Side-chain changes in a minibinder against a Legionella geestiana nuclease

A phenylalanine in a loop of the Legionella geestiana nuclease offers an aromatic surface to the 92-residue minibinder examined here. The site around it also presents tyrosines, arginines and lysines. All complexes described are models, and the binding outcomes are predicted from them rather than measured.

The target, which may be one domain of the nuclease, has the sequence: MTAPVYWVYILECENDSLYTGYTTNLLRRFEEHKRGIRCRYTRSFKPRAIAGAWYTEDRGQALSMERFLKSLGKAQKLAFITAPERLVEHFAHRGPVLIWEERDRQEVENGTQGMAGE

The starting binder has the sequence: DEDEDEEEFDLGGGPFEAYLRAPGEAGMAFRIAEKVLRSGVRSAPVRRLYRAYRDDDLAEAFDFLFDNLEDLVDPRVRALLTPEERAFVAAQ

Predicted starting complex, target first:
Amino acid sequence: MTAPVYWVYILECENDSLYTGYTTNLLRRFEEHKRGIRCRYTRSFKPRAIAGAWYTEDRGQALSMERFLKSLGKAQKLAFITAPERLVEHFAHRGPVLIWEERDRQEVENGTQGMAGE
Amino acid sequence: DEDEDEEEFDLGGGPFEAYLRAPGEAGMAFRIAEKVLRSGVRSAPVRRLYRAYRDDDLAEAFDFLFDNLEDLVDPRVRALLTPEERAFVAAQ
């Protein structure tokens, strides 16, 4: 049994806007957004992609990261999408934060997501 | 500091203008949000909505509007709404 993992993510939506969210299961939540489930905004403006995502074993850190990203305007969010390690550096003093990349998809579903407990 | 003046909002050329004519729930929401911002009401919720507008944060503005409709749509704002918009607010 692995420790739970908490995700903070930014979606790129069909209207070029950015949506910031928090979840315990990144890929399941992304599928929910695509179906318009439990988010009024992405029901109206469907997501095109996960523009960036980060994860940690510390729930409080994840919530702080979500709050921080939500406080940013679009241009600042884009800066973190372009250079995701800068968000890691911004929060590094609070414990390890890892960056999600498309190549990690299988590990998230099998190992890292197993850290969050499916 | 000028952006946080209690009495003045800069609404010229706002990022929401492209969405004001959108159909459905989203367009309705942004039209209501713009009327809130132009109403002259300067309560704390209205100022927070303004910051999301100013910063081109469409998702924050949208979510905040729906989560705070009763605080944002006071009698002065309601007077600016069309009957269709009032019905939309009442249904939420």

At the outset, binder Y19, A26 and F30 gather around that phenylalanine, target F45. In the binder's third helix, L58, A59, F62 and F66 cover a patch formed by target S17, Y19, R40 and Y41. Binder D55, D56 and D57 meet target K74 and K77, and binder Q92 hydrogen-bonds to target R40. Both chains have a tyrosine at position 19. Each mutant carries one change to the parent sequence, meaning the best design up to that point.

(1) Against the parent sequence, A22M likely wins on predicted binding. The loop alanine has no lasting contact with the target, whereas methionine reaches target F45, and binder E25 gains a salt bridge to target R43. A flexible, nonpolar side chain suits an aromatic face, and fuller burial of the ring plausibly contributes to the gain. M22 is carried forward.

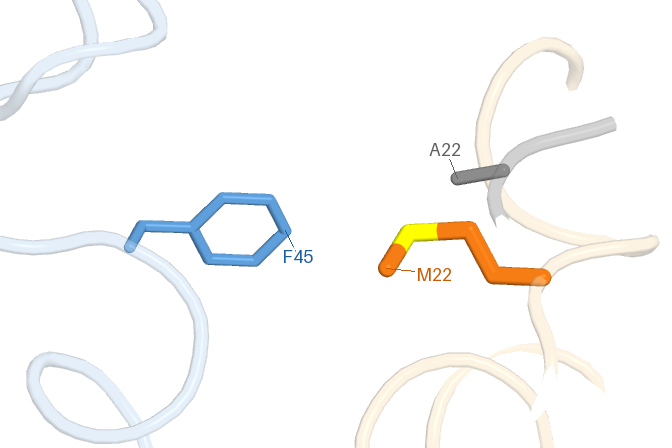
A22M beside target F45, with the old side chain in gray, the new one in orange and target residues in blue. Only one of the repeated predictions is pictured each time, with dashes for its possible hydrogen bonds; the description keeps to bonds found in a majority of the models.

(2) What A26I does to predicted binding, relative to the parent sequence, is reduce it. Alanine in the first helix lies against target F45, but with isoleucine the binder cannot be placed reliably. The alanine methyl group may already fill the available space. A26 stays.

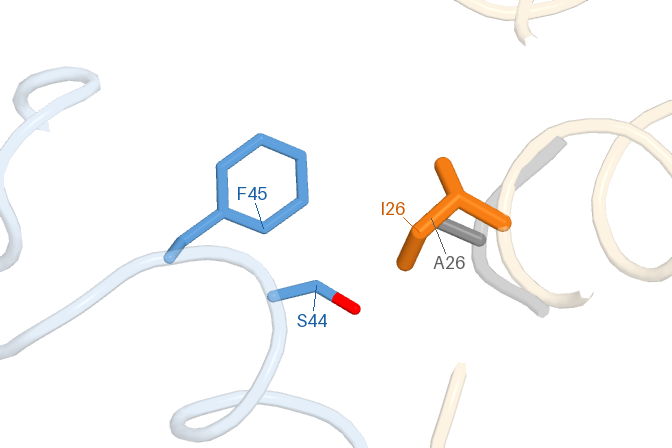
A26I with target S44 and F45.

(3) When Y19F is introduced, modelled binding is greatly weakened. This binder tyrosine, in a loop, rests against target F45 and hydrogen-bonds to target N15. Phenylalanine keeps the ring but lacks the hydroxyl, and no dependable complex emerges. The hydroxyl may help fix the loop against the target, and the tyrosine is retained.

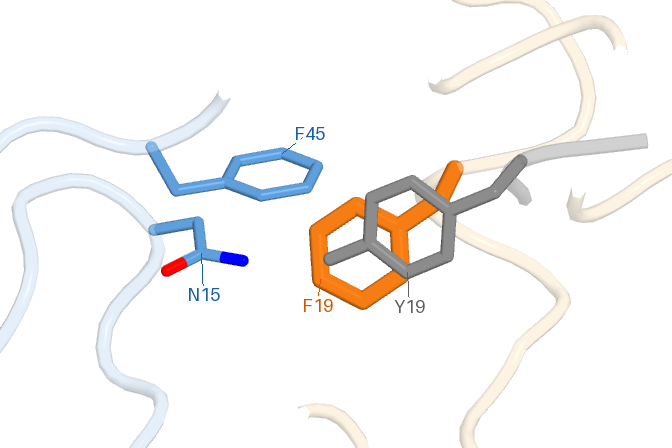
Binder Y19F with target N15 and F45.

(4) D57P in the binder gives what is likely a poorer binder in the models. The aspartate, in the loop before the third helix, forms a salt bridge with target K77, while the proline mutant's position on the target is uncertain. Proline offers no polar side chain and restricts the backbone, either of which could matter. It is discarded.

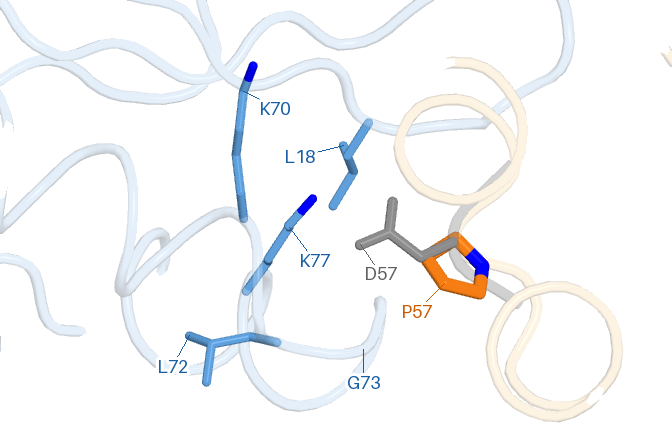
D57P with target L18, K70, L72, G73 and K77.

(5) The A26H mutant is predicted to be much less able to bind the target. An imidazole ring replaces the methyl group touching target F45, and the model finds no convincing arrangement. As with isoleucine, crowding is a reasonable inference, and the parent sequence stands.

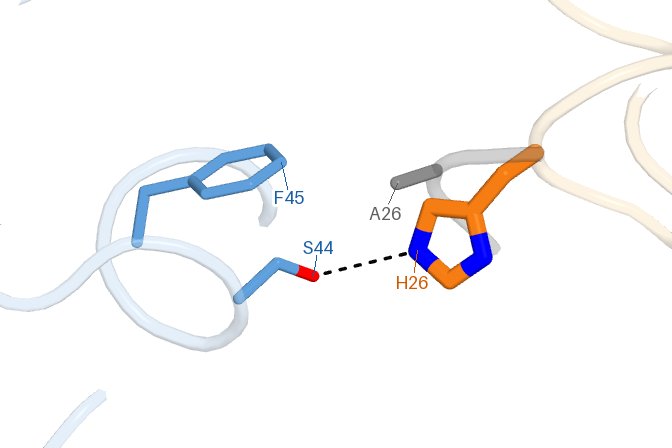
A26H with target S44 and F45.

(6) Compared with the parent sequence, A26L loses heavily on predicted binding. The alanine's contact with target F45 again gives way to an unresolved complex. Leucine is nonpolar and favors helices, so size, more than polarity or helix stability, seems the common difficulty at this position. Alanine is kept.

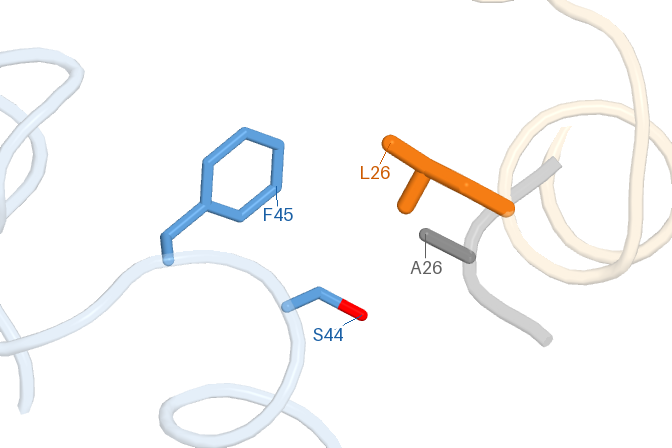
A26L with target S44 and F45.

(7) The computed effect of A59W is to reduce binding sharply. This alanine in the third helix nestles against target Y19 and Y41, and the tryptophan mutant has no trustworthy placement. Although an indole can stack with tyrosines, here it probably holds the helix away from them. The change is dropped.

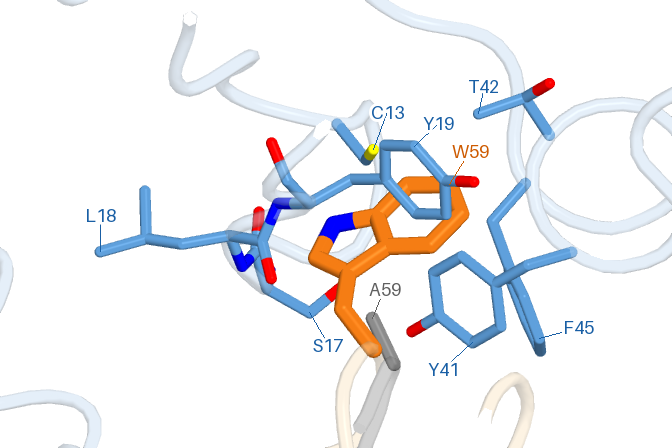
A59W, laid onto the earlier design's pose, with target C13, S17, L18, Y19, Y41, T42 and F45.

(8) With F66Q introduced, predicted binding is far weaker. The phenylalanine, further along the third helix, lies against target R40, while glutamine leaves the binding mode undefined. An aromatic ring can support both the aliphatic stem and the flat, charged end of an arginine, which a flexible amide presumably does less well. F66 remains.

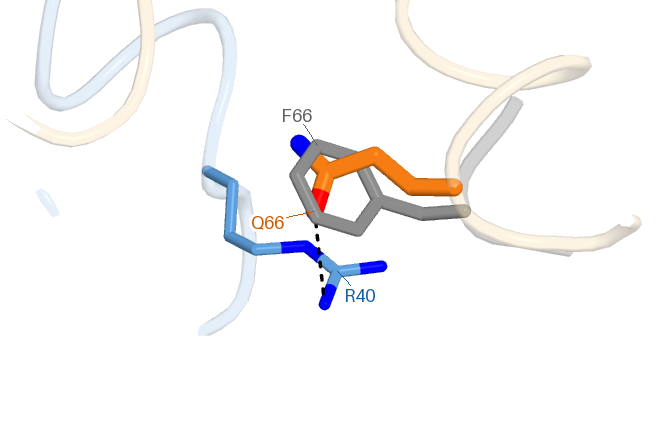
F66Q with target R40.

(9) F66E yields what is expected to be a much poorer binder. Glutamate could in principle pair with target R40, yet no reliable complex replaces the one in which phenylalanine touches that residue. The two mutants together suggest that this position needs the ring or its nonpolar bulk more than a complementary charge. The parent sequence is unchanged.

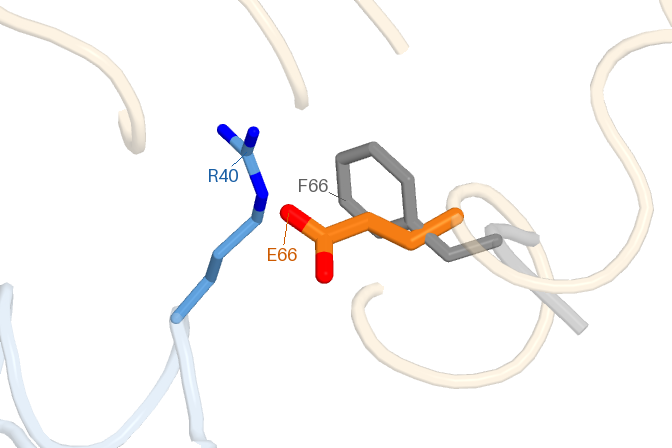
F66E with target R40.

(10) D57N is predicted to leave the binder far better able to bind. In place of the aspartate's salt bridge, asparagine hydrogen-bonds to target K77 and to the backbone of target K70 and L72. Binder D56 also settles against target K74, while binder E60 loses contact with target K70. An amide can donate hydrogen bonds to backbone carbonyls, as neither a carboxylate nor proline can, which probably explains the advantage. N57 joins the parent sequence.

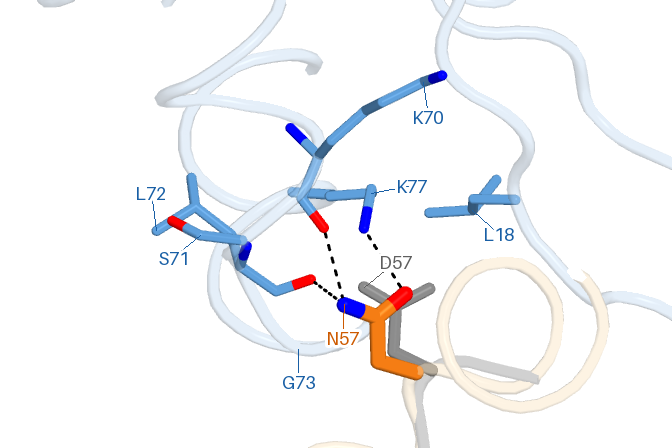
D57N with target L18, K70, S71, L72, G73 and K77.

(11) Against this new parent sequence, E25P likely ties on predicted binding. The glutamate, in the first helix, touches target R40 and forms a salt bridge with target R43. Proline keeps up no contact with the target, although binder N57 now leans on target L72. The salt bridge thus appears dispensable in this mutant, but without a gain E25 is kept.

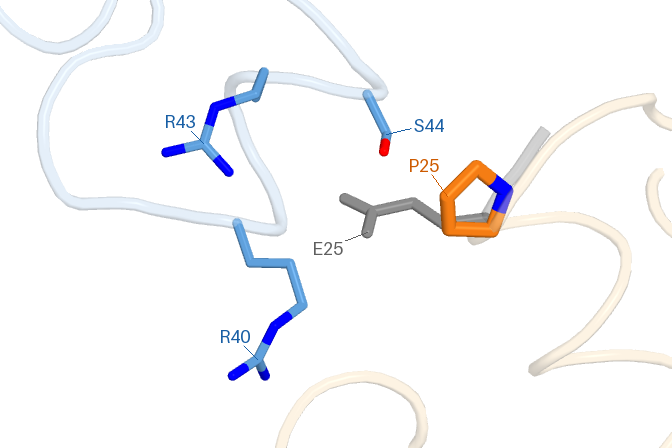
E25P with target R40, R43 and S44.

(12) What E25N does to modelled binding is lower it. Asparagine likewise gives up the contacts with target R40 and R43, and binder L58 parts from target Y41. Since proline removes the same charge at no evident cost, the missing salt bridge alone cannot account for the result. A difference in backbone preference is possible but unproven. E25 again stays.

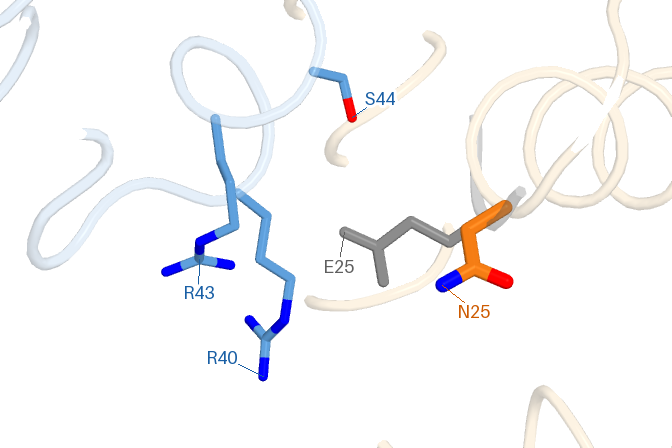
E25N with target R40, R43 and S44.

(13) When Y19R is made in the binder, predicted binding is weakened. The tyrosine touches target N15 and F45 and hydrogen-bonds to the former, whereas arginine has no persistent partner. Arginine can donate hydrogen bonds, but it seems a poor substitute for a rigid ring with a hydroxyl at its tip. It is not adopted.

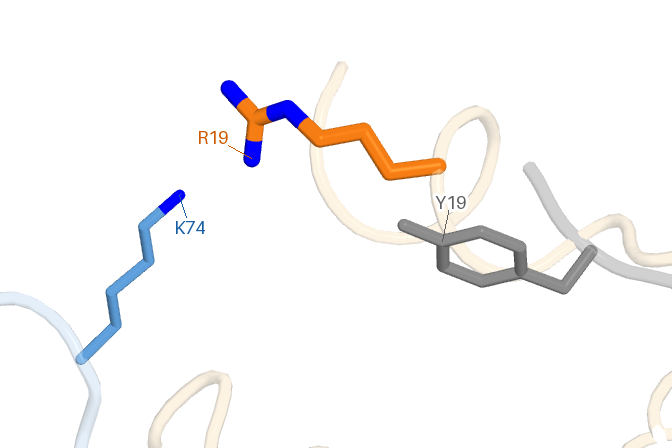
Binder Y19R with target K74, the old binder being laid onto the new pose.

(14) F30H makes for a far poorer binder in the predictions. Phenylalanine in the first helix meets target F45, a contact the smaller, more polar histidine does not sustain. Binder Y19 also loses its contact with target F45 and its hydrogen bond to target N15, and binder E25 its salt bridge to target R43. These wider losses suggest that F30 steadies this whole side of the interface, and it is retained.

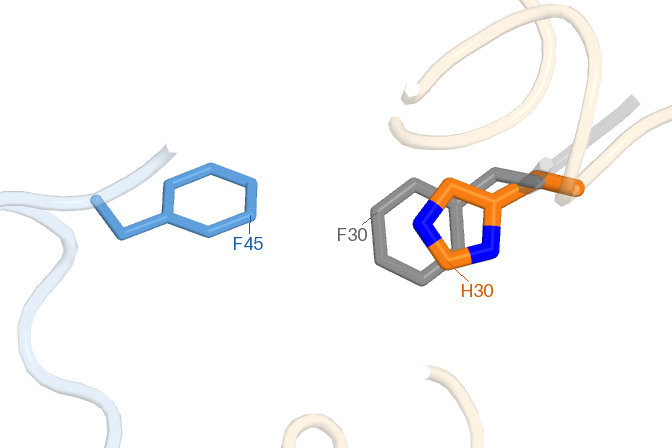
F30H with target F45.

(15) The D63I mutant is predicted to be about as able to bind as the parent sequence. The aspartate, in the third helix, only grazes target Y19 and Y41. Isoleucine makes a fuller contact with target Y19, but binder L58 loses its own with target Y41. The two effects may offset each other, or both may be unimportant. D63 stays.

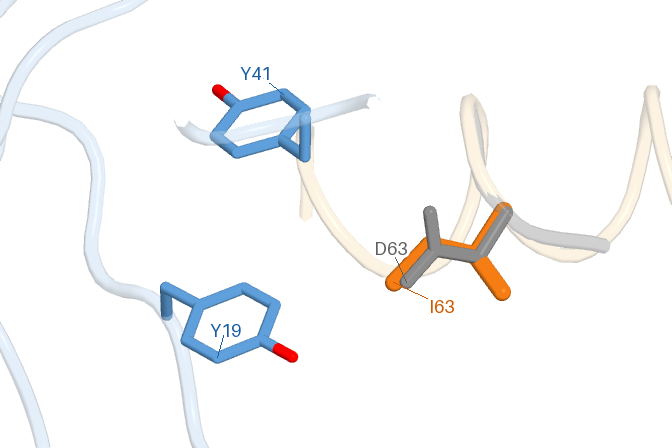
D63I with target Y19 and Y41.

(16) Set against the parent sequence, A18P likely wins on computed binding. Neither residue at this loop position has a regular contact with the target, and binder L58 loses touch with target Y41, so the contacts do not explain the gain. Proline might stiffen the loop in a shape that presents the neighboring binder Y19 well. P18 is carried forward.

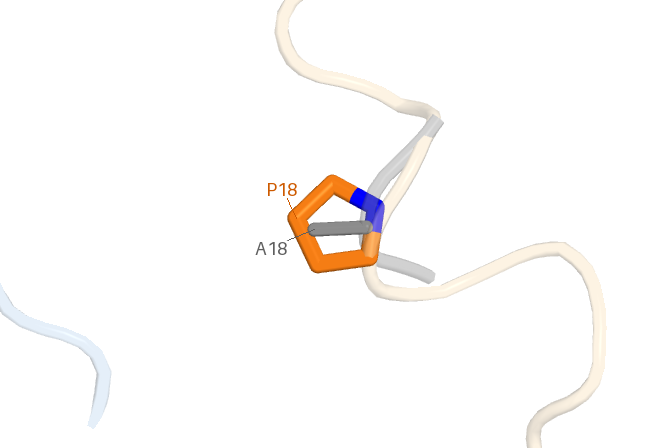
A18P, with no target residue close enough to be drawn.

(17) What G14M does to predicted binding is essentially nothing. Neither glycine nor methionine engages the target from this part of the loop, although binder L58 regains contact with target Y41. A nonpolar side chain presumably adds little without a surface to cover. G14 is kept.

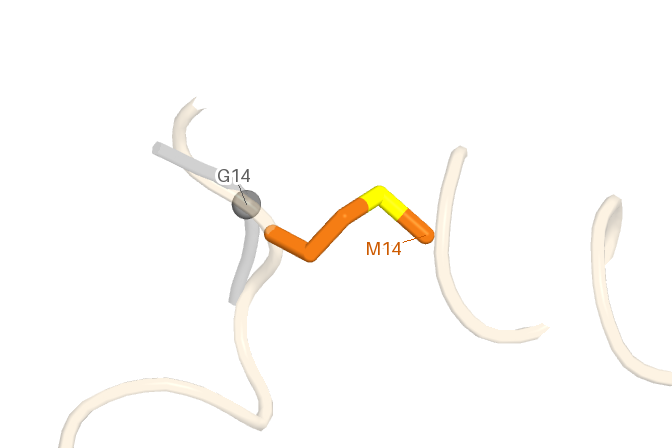
G14M, with no target residue close enough to be drawn.

(18) When Y19F is introduced again, now in a binder containing P18 and N57, modelled binding is weakened. This time the complex is defined: phenylalanine rests against target N15 and F45 but cannot make the tyrosine's hydrogen bond to N15. The ring's contact with F45 survives, so the hydroxyl is the likely source of the difference. Tyrosine stays.

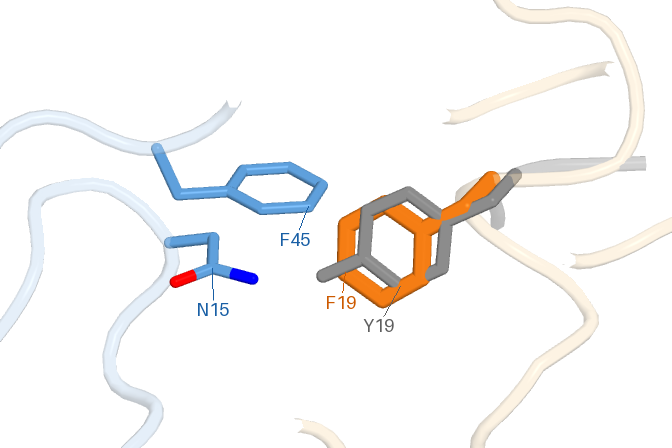
Binder Y19F with target N15 and F45.

(19) L58Y in the binder results in much poorer predicted binding. Leucine in the third helix sits against target S17, whereas tyrosine loses that contact and only brushes target Y41. The longer, rigid side chain probably does not fit where the leucine does. L58 is retained.

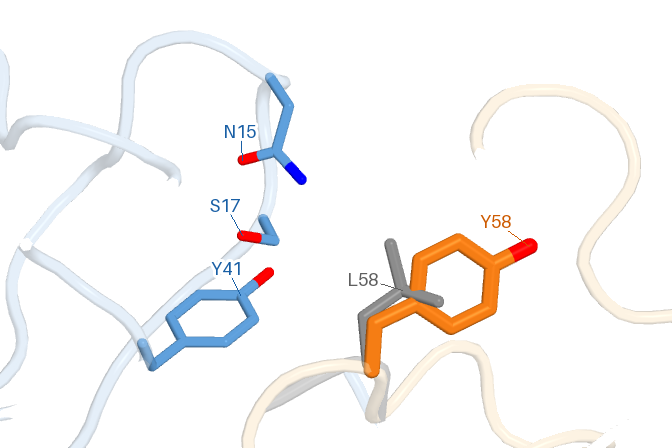
L58Y with target N15, S17 and Y41.

The best design overall is A18P/A22M/D57N, whose interface is modelled with confidence and whose predicted binding is far better than that of the starting binder.

Its sequence is: DEDEDEEEFDLGGGPFEPYLRMPGEAGMAFRIAEKVLRSGVRSAPVRRLYRAYRDDNLAEAFDFLFDNLEDLVDPRVRALLTPEERAFVAAQ

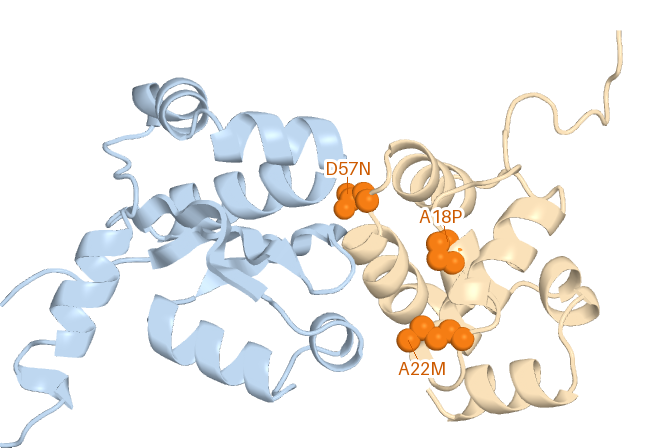
The whole final complex, with the target in pale blue, the binder in pale orange and the side chains that differ from the start as orange spheres.

The predictions favor a binder that surrounds target F45 with closely fitted, largely nonpolar side chains: methionine at binder position 22, a small alanine at 26 and phenylalanine at 30. Position 19 does best as a tyrosine that also hydrogen-bonds to target N15, preceded by a proline whose benefit may be conformational. Along the third helix, the models favor leucine at 58 against target S17, alanine at 59 against target Y19 and Y41, and phenylalanine at 66 against target R40. Near target K70, L72 and K77, they prefer asparagine at 57, a neutral amide able to bond to the backbone. Binder D55, D56, F62 and Q92 also contact the target, but their importance is untested.

The predictions argue against enlarging positions 26, 58 or 59, putting polar residues at 30 or 66, replacing the tyrosine at 19, and placing proline at 57 or asparagine at 25. Added nonpolar bulk at 14 or 63 brings no computed gain. Although the site is rich in arginine and lysine, fit and hydrogen-bond geometry appear to count for more in these models than negative charge alone.